Side chains at the interface of a minibinder for Immunity protein 10

A phenylalanine lies on the strands that form this site on Immunity protein 10, from Pseudomonadota, with valines and tyrosines nearby and acidic loops at the edges.

The target sequence is: MSDITVKALYVSVVEDEGQLFIGFVEGEDEEEPYVMFRRDAFGGPVWFEVSDESLGAEEAVESVTRTERGLSILIDPAKASKFLMAREIVVKVTAATENGEEAIEALRDLMGERFRG

The starting design, a 94-residue minibinder, is: NPGTRRLGGGLMERTFELRIRDGGRVVTVPFRTIVDESSDDDAADFRRLRRQFVLLLAQYPDVISPRQQAFLLRVVNWAIRRLLRERRERRRRQ

This is the structural model for those sequences.
Amino acid sequence: MSDITVKALYVSVVEDEGQLFIGFVEGEDEEEPYVMFRRDAFGGPVWFEVSDESLGAEEAVESVTRTERGLSILIDPAKASKFLMAREIVVKVTAATENGEEAIEALRDLMGERFRG
Amino acid sequence: NPGTRRLGGGLMERTFELRIRDGGRVVTVPFRTIVDESSDDDAADFRRLRRQFVLLLAQYPDVISPRQQAFLLRVVNWAIRRLLRERRERRRRQ
Repeated sequence: MSDITVKALYVSVVEDEGQLFIGFVEGEDEEEPYVMFRRDAFGGPVWFEVSDESLGAEEAVESVTRTERGLSILIDPAKASKFLMAREIVVKVTAATENGEEAIEALRDLMGERFRG
Repeated sequence: NPGTRRLGGGLMERTFELRIRDGGRVVTVPFRTIVDESSDDDAADFRRLRRQFVLLLAQYPDVISPRQQAFLLRVVNWAIRRLLRERRERRRRQ
């Protein structure tokens, strides 16, 4: 059972200021749960955060696995204190999730060898 | 720094270009604002800049969904904080 689950209503891919942002979001309000990956567009360390910018860290993600129900995100144990000791974050992505397939492909490119499946 | 132009009197023009991928298309939202390099009130400047962006998004109701607008605010929050942090660093070097 995951430590945190985000049920993605939509996914957004945005580039701004030479940074690439990929967000999996539960709802339409700014306060709704989400996960976000951020990286320089041309490469470098990956920032990951969960539902609040204070719950984030650079190079926090050990791996992202594509599953039948979405994504399983494993947090590097050395960074777990930044996420209230969460180790696994599950993002549910379904056929109803807006932009789900495009965003998963963007995340595969962003995470490289850390993306599995 | 692309998108940055000095205007004199301590003012700097900043242009952001948000590129949003949505259903195989790319929507570009330009945002131009003016930053007072002499200001030391980061909190007030953050609120002003964020408000300007909210007003900008209101001009795109047919091409940017409410869900995308919510996420764009998070992206803009990051960009504004970075801009104000860079202003602080420039002042420390003087």

Every structure and outcome here is predicted by computation, and none is measured. Each round makes replacements in the parent sequence, the best design so far.

Problem. Round 1 changes binder Pro66 to His, Arg67 to Lys and Trp78 to His, all in the second helix. On the target, the proline grazes Glu28, the arginine contacts Leu9, Tyr10, Glu28 and Glu98, and the tryptophan lies against Gln19, Phe21 and Arg38. What follows?

Solution. Predicted binding is about the same, and the parent stays. Lysine keeps the salt bridge to target Glu98 and histidine still meets Phe21 and Arg38, so similar chemistry may be enough.

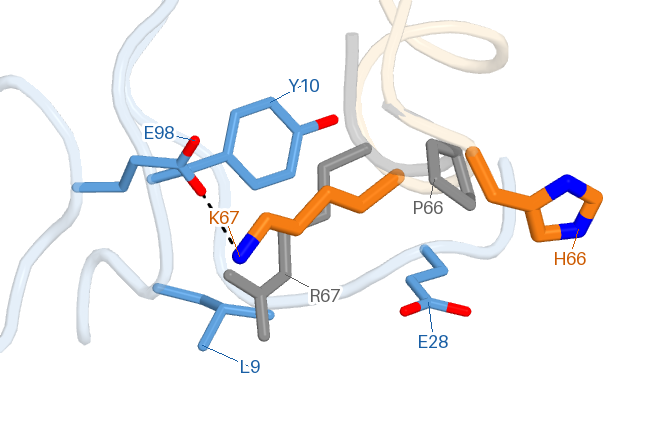
Binder Arg67 to Lys and Pro66 to His, with old side chains gray, new ones orange, and target Leu9, Tyr10, Glu28 and Glu98 blue. These views use one predicted model apiece and draw its polar contacts as dashes; the discussion ignores those that don't recur across predictions.

Problem. Round 2 changes binder Ile20 to Thr and Asn77 to Glu. The isoleucine, on the second strand, rests on target Val14, while the helical asparagine skims target Glu30. How does the pair fare?

Solution. The predicted effect is negative, with no reliable bound arrangement. Lost hydrophobic contact or repulsion between glutamates could be responsible.

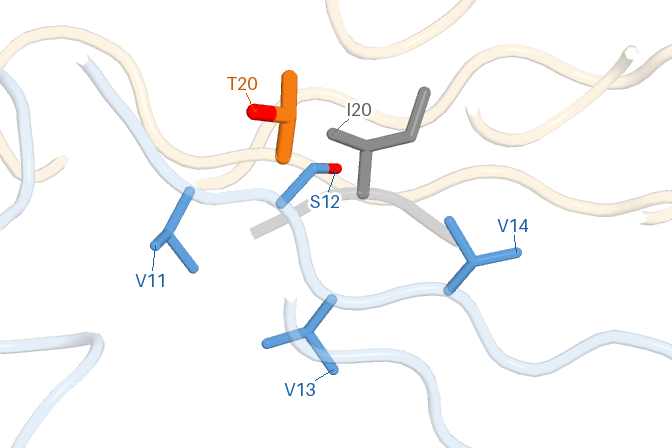
Binder Ile20 to Thr beside target Val11 through Val14.

Problem. Binder Leu72, in the second helix, also touches target Val14. What does Leu72 to Asp do in round 3?

Solution. This variant is expected to be a weaker binder and cannot be placed with confidence. A carboxylate probably makes a poor neighbor for valine on an already acidic target.

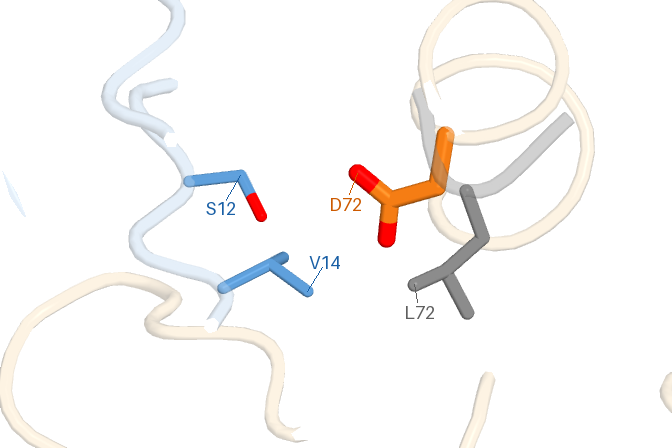
Binder Leu72 to Asp, laid onto the earlier design's pose, near target Ser12 and Val14.

Problem. Round 4 changes binder Gly23 to Val, in a loop whose backbone hydrogen bonds to target Asn99 and Glu102. Does a side chain matter here?

Solution. The predicted effect is neutral, and glycine stays. Valine leans on target Asn99, perhaps offsetting the lost hydrogen bonds.

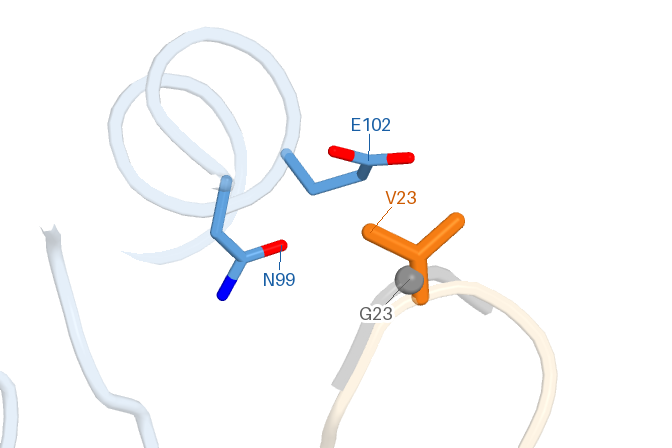
Binder Gly23 to Val near target Asn99 and Glu102.

Problem. Round 5 changes Phe71 to Asn and Arg81 to Tyr in the binder's second helix. The phenylalanine covers target Ser12, Val14, Phe21, Gly23, Val25 and Met36, and the arginine forms a salt bridge with target Glu53. What happens?

Solution. A far weaker binder is expected, with no dependable placement. A small polar amide seems ill suited to this largely hydrophobic patch, although removing the positive charge may contribute.

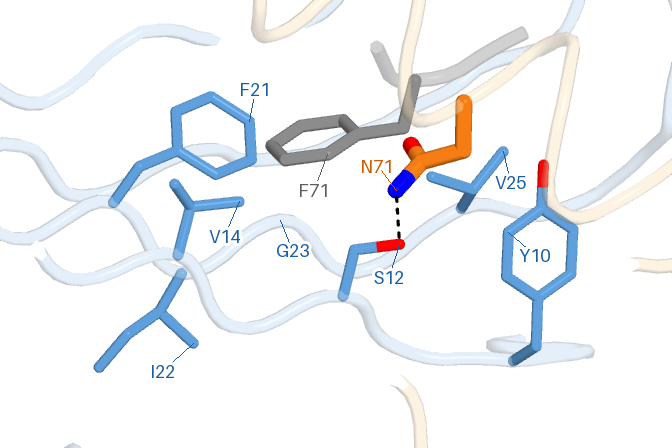
Binder Phe71 to Asn over target Ser12, Val14, Phe21 and Val25.

Problem. Round 6 changes binder Leu18 to Val, on the second strand against target Asp16, and Arg74 to Ile, in the second helix. The arginine touches target Glu30 and Tyr34 and hydrogen bonds to that glutamate's backbone. Which way does the prediction move?

Solution. The predicted effect is positive, and both replacements enter the parent sequence. The new side chains keep the same neighbors, without the hydrogen bond, and binder Pro66 and Ala70 settle against target Glu28 and Asp29. Compact isoleucine may seat the helix better, but neither replacement is tested alone.

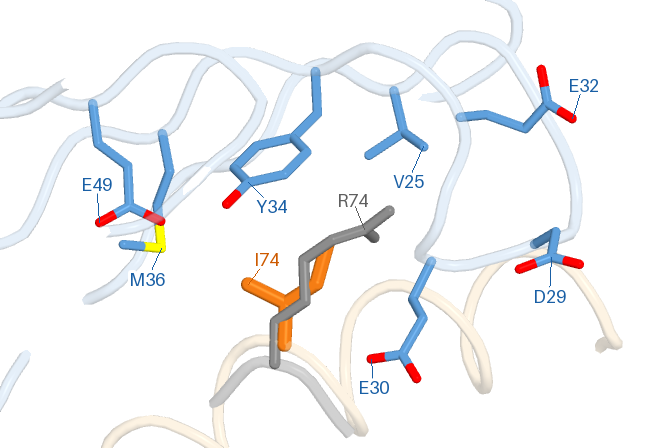
Binder Arg74 to Ile among target Glu30, Tyr34 and Met36.

Problem. Binder Trp78 now contacts target Glu17, Gln19, Phe21 and Arg38. What comes of Trp78 to Tyr in round 7?

Solution. The variant is expected to be a weaker binder. Of those partners, tyrosine keeps only Phe21 and Arg38, suggesting that the smaller ring covers too little in this parent.

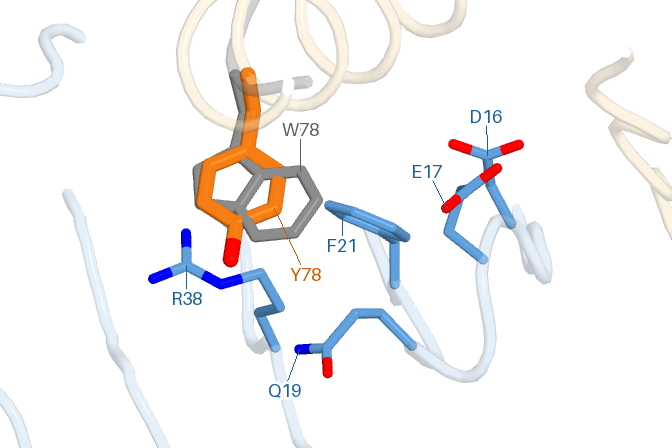
Binder Trp78 to Tyr near target Glu17, Gln19, Phe21 and Arg38.

Problem. Round 8 tries binder Arg81 to Tyr alone, at the salt bridge with target Glu53. What is the result?

Solution. The predicted effect is negative. Tyrosine touches and hydrogen bonds to the glutamate, but a neutral hydroxyl probably cannot match a charge pair.

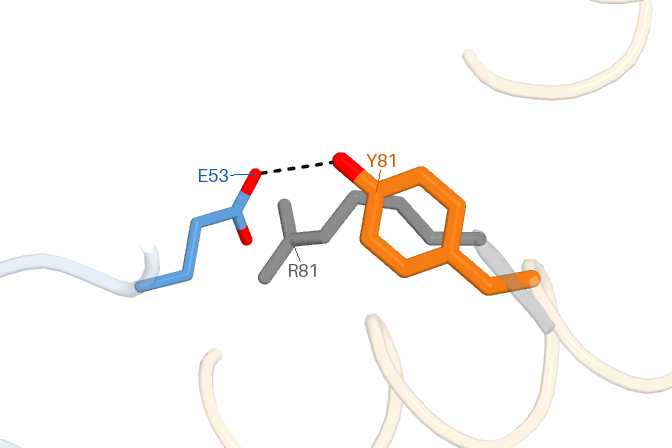
Binder Arg81 to Tyr beside target Glu53.

Problem. Round 9 changes binder Gln68 to Gly, early in the second helix, where glutamine only brushes target Tyr10. What should one expect?

Solution. This design is expected to be a far stronger binder and becomes the parent sequence. Glycine itself adds no contact, but binder Ile20 and Arg21 now engage target Ser12, while Arg67 loses its salt bridge to target Glu98. Removing bulk may let the binder resettle, though the contacts do not explain so large a gain.

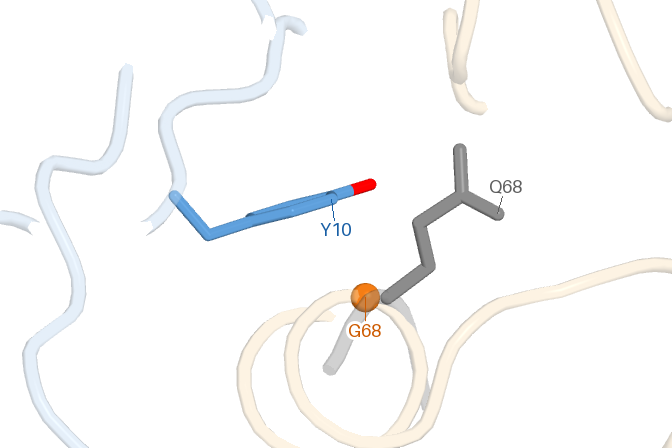
Binder Gln68 to Gly beside target Tyr10.

Problem. Round 10 changes binder Gly24 to Lys, Gly68 to Val and Arg81 to Lys. On the target, the first, a loop residue, skims Asn99 and Glu102, the second grazes Tyr10, and the third pairs with Glu53. How does this compare?

Solution. The predicted effect is strongly negative. Binder Lys81 keeps the salt bridge, Lys24 finds no lasting partner, and the strand loses its new contacts with target Ser12. Renewed bulk at position 68 is a plausible but unisolated cause.

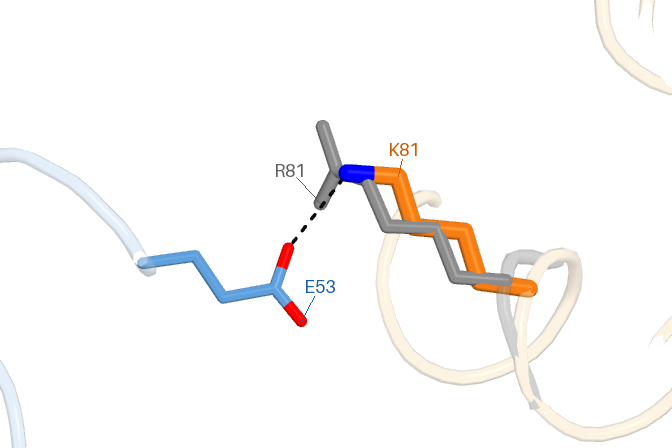
Binder Arg81 to Lys beside target Glu53.

Problem. Round 11 changes binder Arg50 to Leu, Leu72 to Arg and Arg82 to Glu. Arg50, in the first helix, pairs with target Glu30, the leucine meets target Val14, and the other arginine brushes target Glu17 and Gln19. What follows?

Solution. A much weaker binder is expected, and its placement is uncertain. A lost salt bridge, a charge beside valine and an added acid could each hurt.

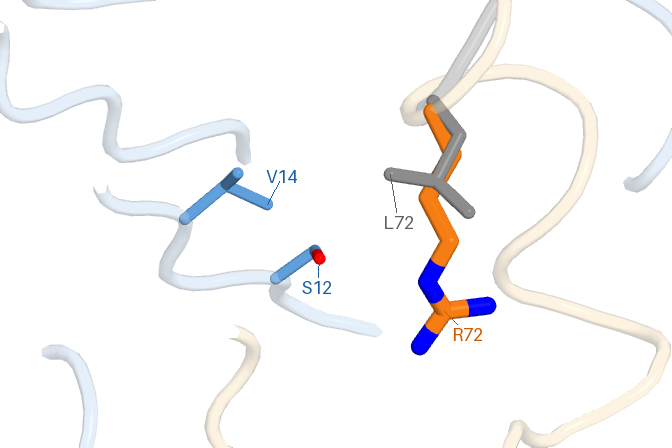
Binder Leu72 to Arg near target Ser12 and Val14.

Problem. Binder Ala79, in the second helix, scarcely reaches target Asp16 and Glu17. What does Ala79 to Leu do in round 12?

Solution. Predicted binding holds level, so the parent stays. Leucine reaches target Asp16, but contacts gained and lost elsewhere may cancel.

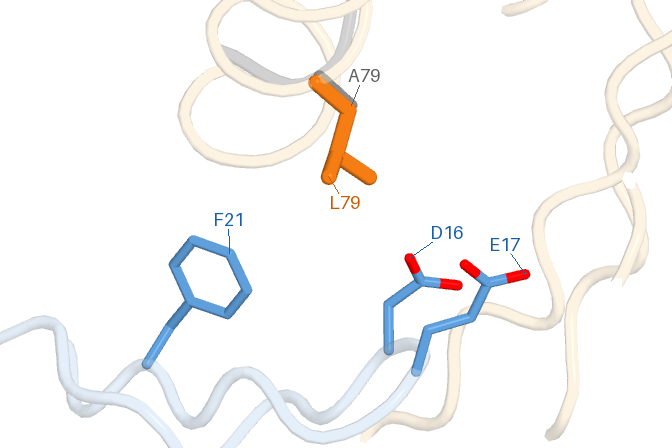
Binder Ala79 to Leu near target Asp16, Glu17 and Phe21.

Problem. Round 13 changes binder Asp22 to Phe on the second strand. The aspartate hydrogen bonds to target Tyr10 and sits near the like charge of target Glu98. Does the swap matter?

Solution. The predicted effect is neutral, and aspartate is kept. The ring lies against target Tyr10, Glu98 and Asn99, perhaps trading a hydrogen bond evenly for packing and less repulsion.

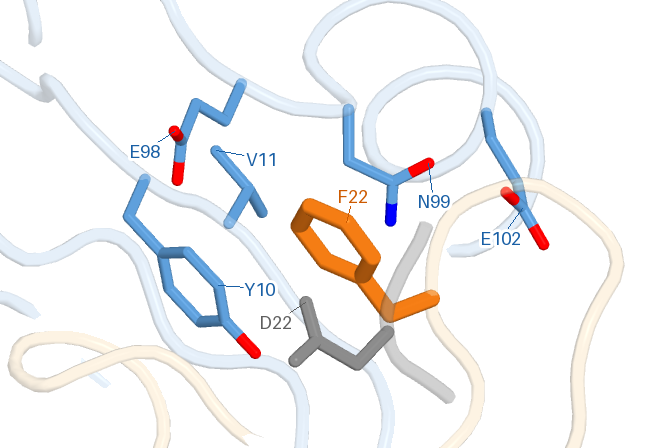
Binder Asp22 to Phe near target Tyr10, Glu98 and Asn99.

Problem. Round 14 changes binder Gly23 to Tyr, Arg67 to Phe and Phe71 to Tyr. On the target, the glycine bonds to Asn99, the arginine to Glu28 and the Glu26 backbone, and the phenylalanine covers the patch around Phe21. What is the outcome?

Solution. The variant is expected to be a weaker binder. Binder Tyr23 reaches target Tyr10 and Glu98, binder Phe67 keeps its packing without the polar bonds, and binder Tyr71 hydrogen bonds to the target backbone from Phe21 to Gly23. The lost salt bridge or the cost of burying a hydroxyl may outweigh these additions.

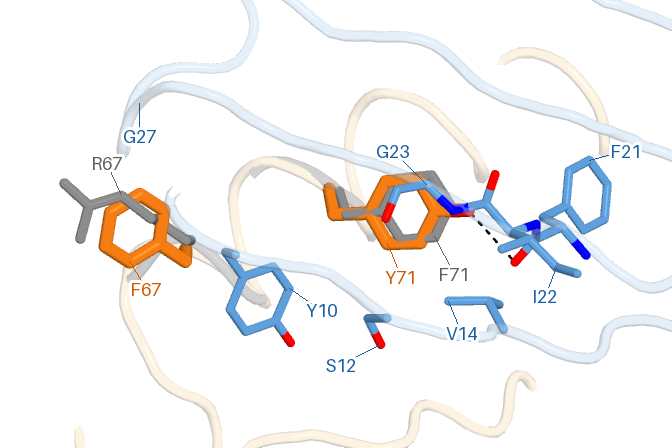
Binder Phe71 to Tyr and Arg67 to Phe near target Tyr10, Phe21, Ile22 and Gly23.

Problem. Round 15 changes Leu73 to Phe, Trp78 to Tyr and Ala79 to Leu in the binder's second helix. On the target, the leucine touches Glu30, the tryptophan spans Glu17, Gln19, Phe21 and Arg38, and the alanine skims Asp16 and Glu17. How does the set fare?

Solution. The predicted effect is positive, and all three join the parent sequence. Phe73 stays on target Glu30, Tyr78 hydrogen bonds to target Asp40, and Leu79 meets target Val13. Binder Arg82 also pairs with that aspartate, and the binder's strand lies in a shifted register. Earlier, Tyr78 alone is unfavorable and Leu79 alone neutral, so the gain may depend on the combination or on Phe73.

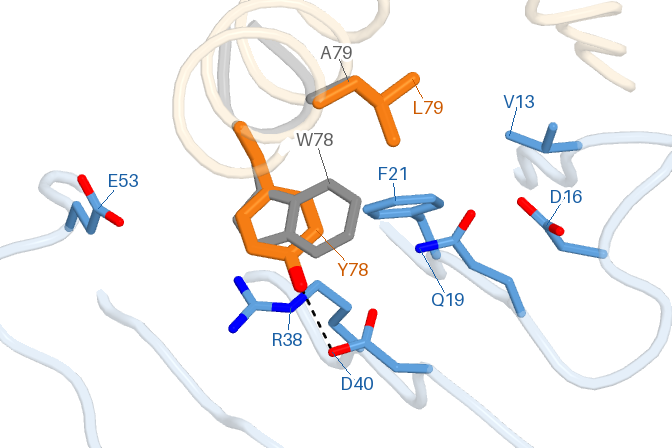
Binder Trp78 to Tyr and Ala79 to Leu near target Val13, Phe21, Arg38 and Asp40.

Problem. Round 16 changes binder Val18 to Pro and Ile74 to Arg. The valine now grazes target Val11 and Ser12, and the isoleucine rests on target Glu30, Tyr34 and Met36. What happens?

Solution. The predicted effect is negative. Proline touches target Asp16, arginine bonds to the target Glu30 backbone but misses Met36, and binder Tyr78 loses its hydrogen bond. Poorer helix packing or proline's disruption of a strand could explain it.

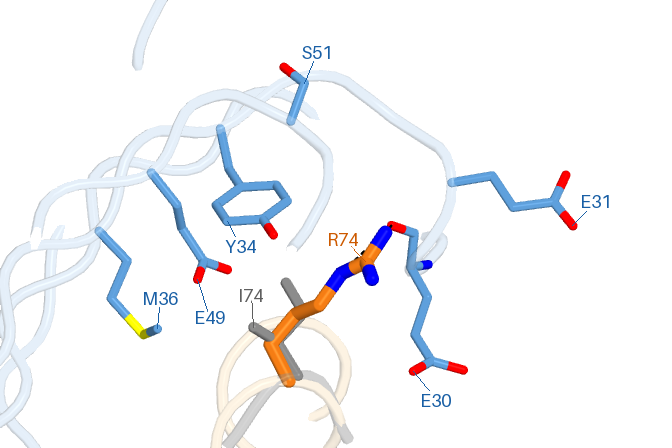
Binder Ile74 to Arg among target Glu30, Tyr34 and Met36.

The best design comes from round 15 and is expected to be a far stronger binder than the start. It carries Val18, Gly68, Phe73, Ile74, Tyr78 and Leu79: NPGTRRLGGGLMERTFEVRIRDGGRVVTVPFRTIVDESSDDDAADFRRLRRQFVLLLAQYPDVISPRGQAFLFIVVNYLIRRLLRERRERRRRQ

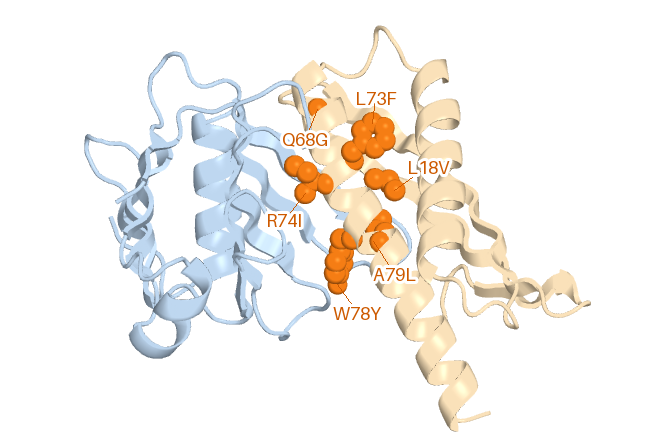
The final complex, with the target pale blue, the binder pale orange and side chains that differ from the start as orange spheres.

The predictions favor a binder strand paired with the target's backbone, beside a helix whose hydrophobic face covers the patch around target Phe21. Binder Phe71, Ile74, Val75 and Leu79 form that face with an aromatic residue at 78, where tyrosine is favored only alongside Phe73 and Leu79. Glycine is preferred at binder position 68. At the rim, binder arginines 50, 81 and 82 meet target Glu30, Glu53 and Asp40, with the clearest evidence for Arg81. The predictions disfavor charge at binder position 72 and tyrosine at 81. Less certainly, since they come with other replacements, more polar residues at 20 and 71, valine at 68, phenylalanine at 67, arginine at 74 and proline at 18 are also disfavored.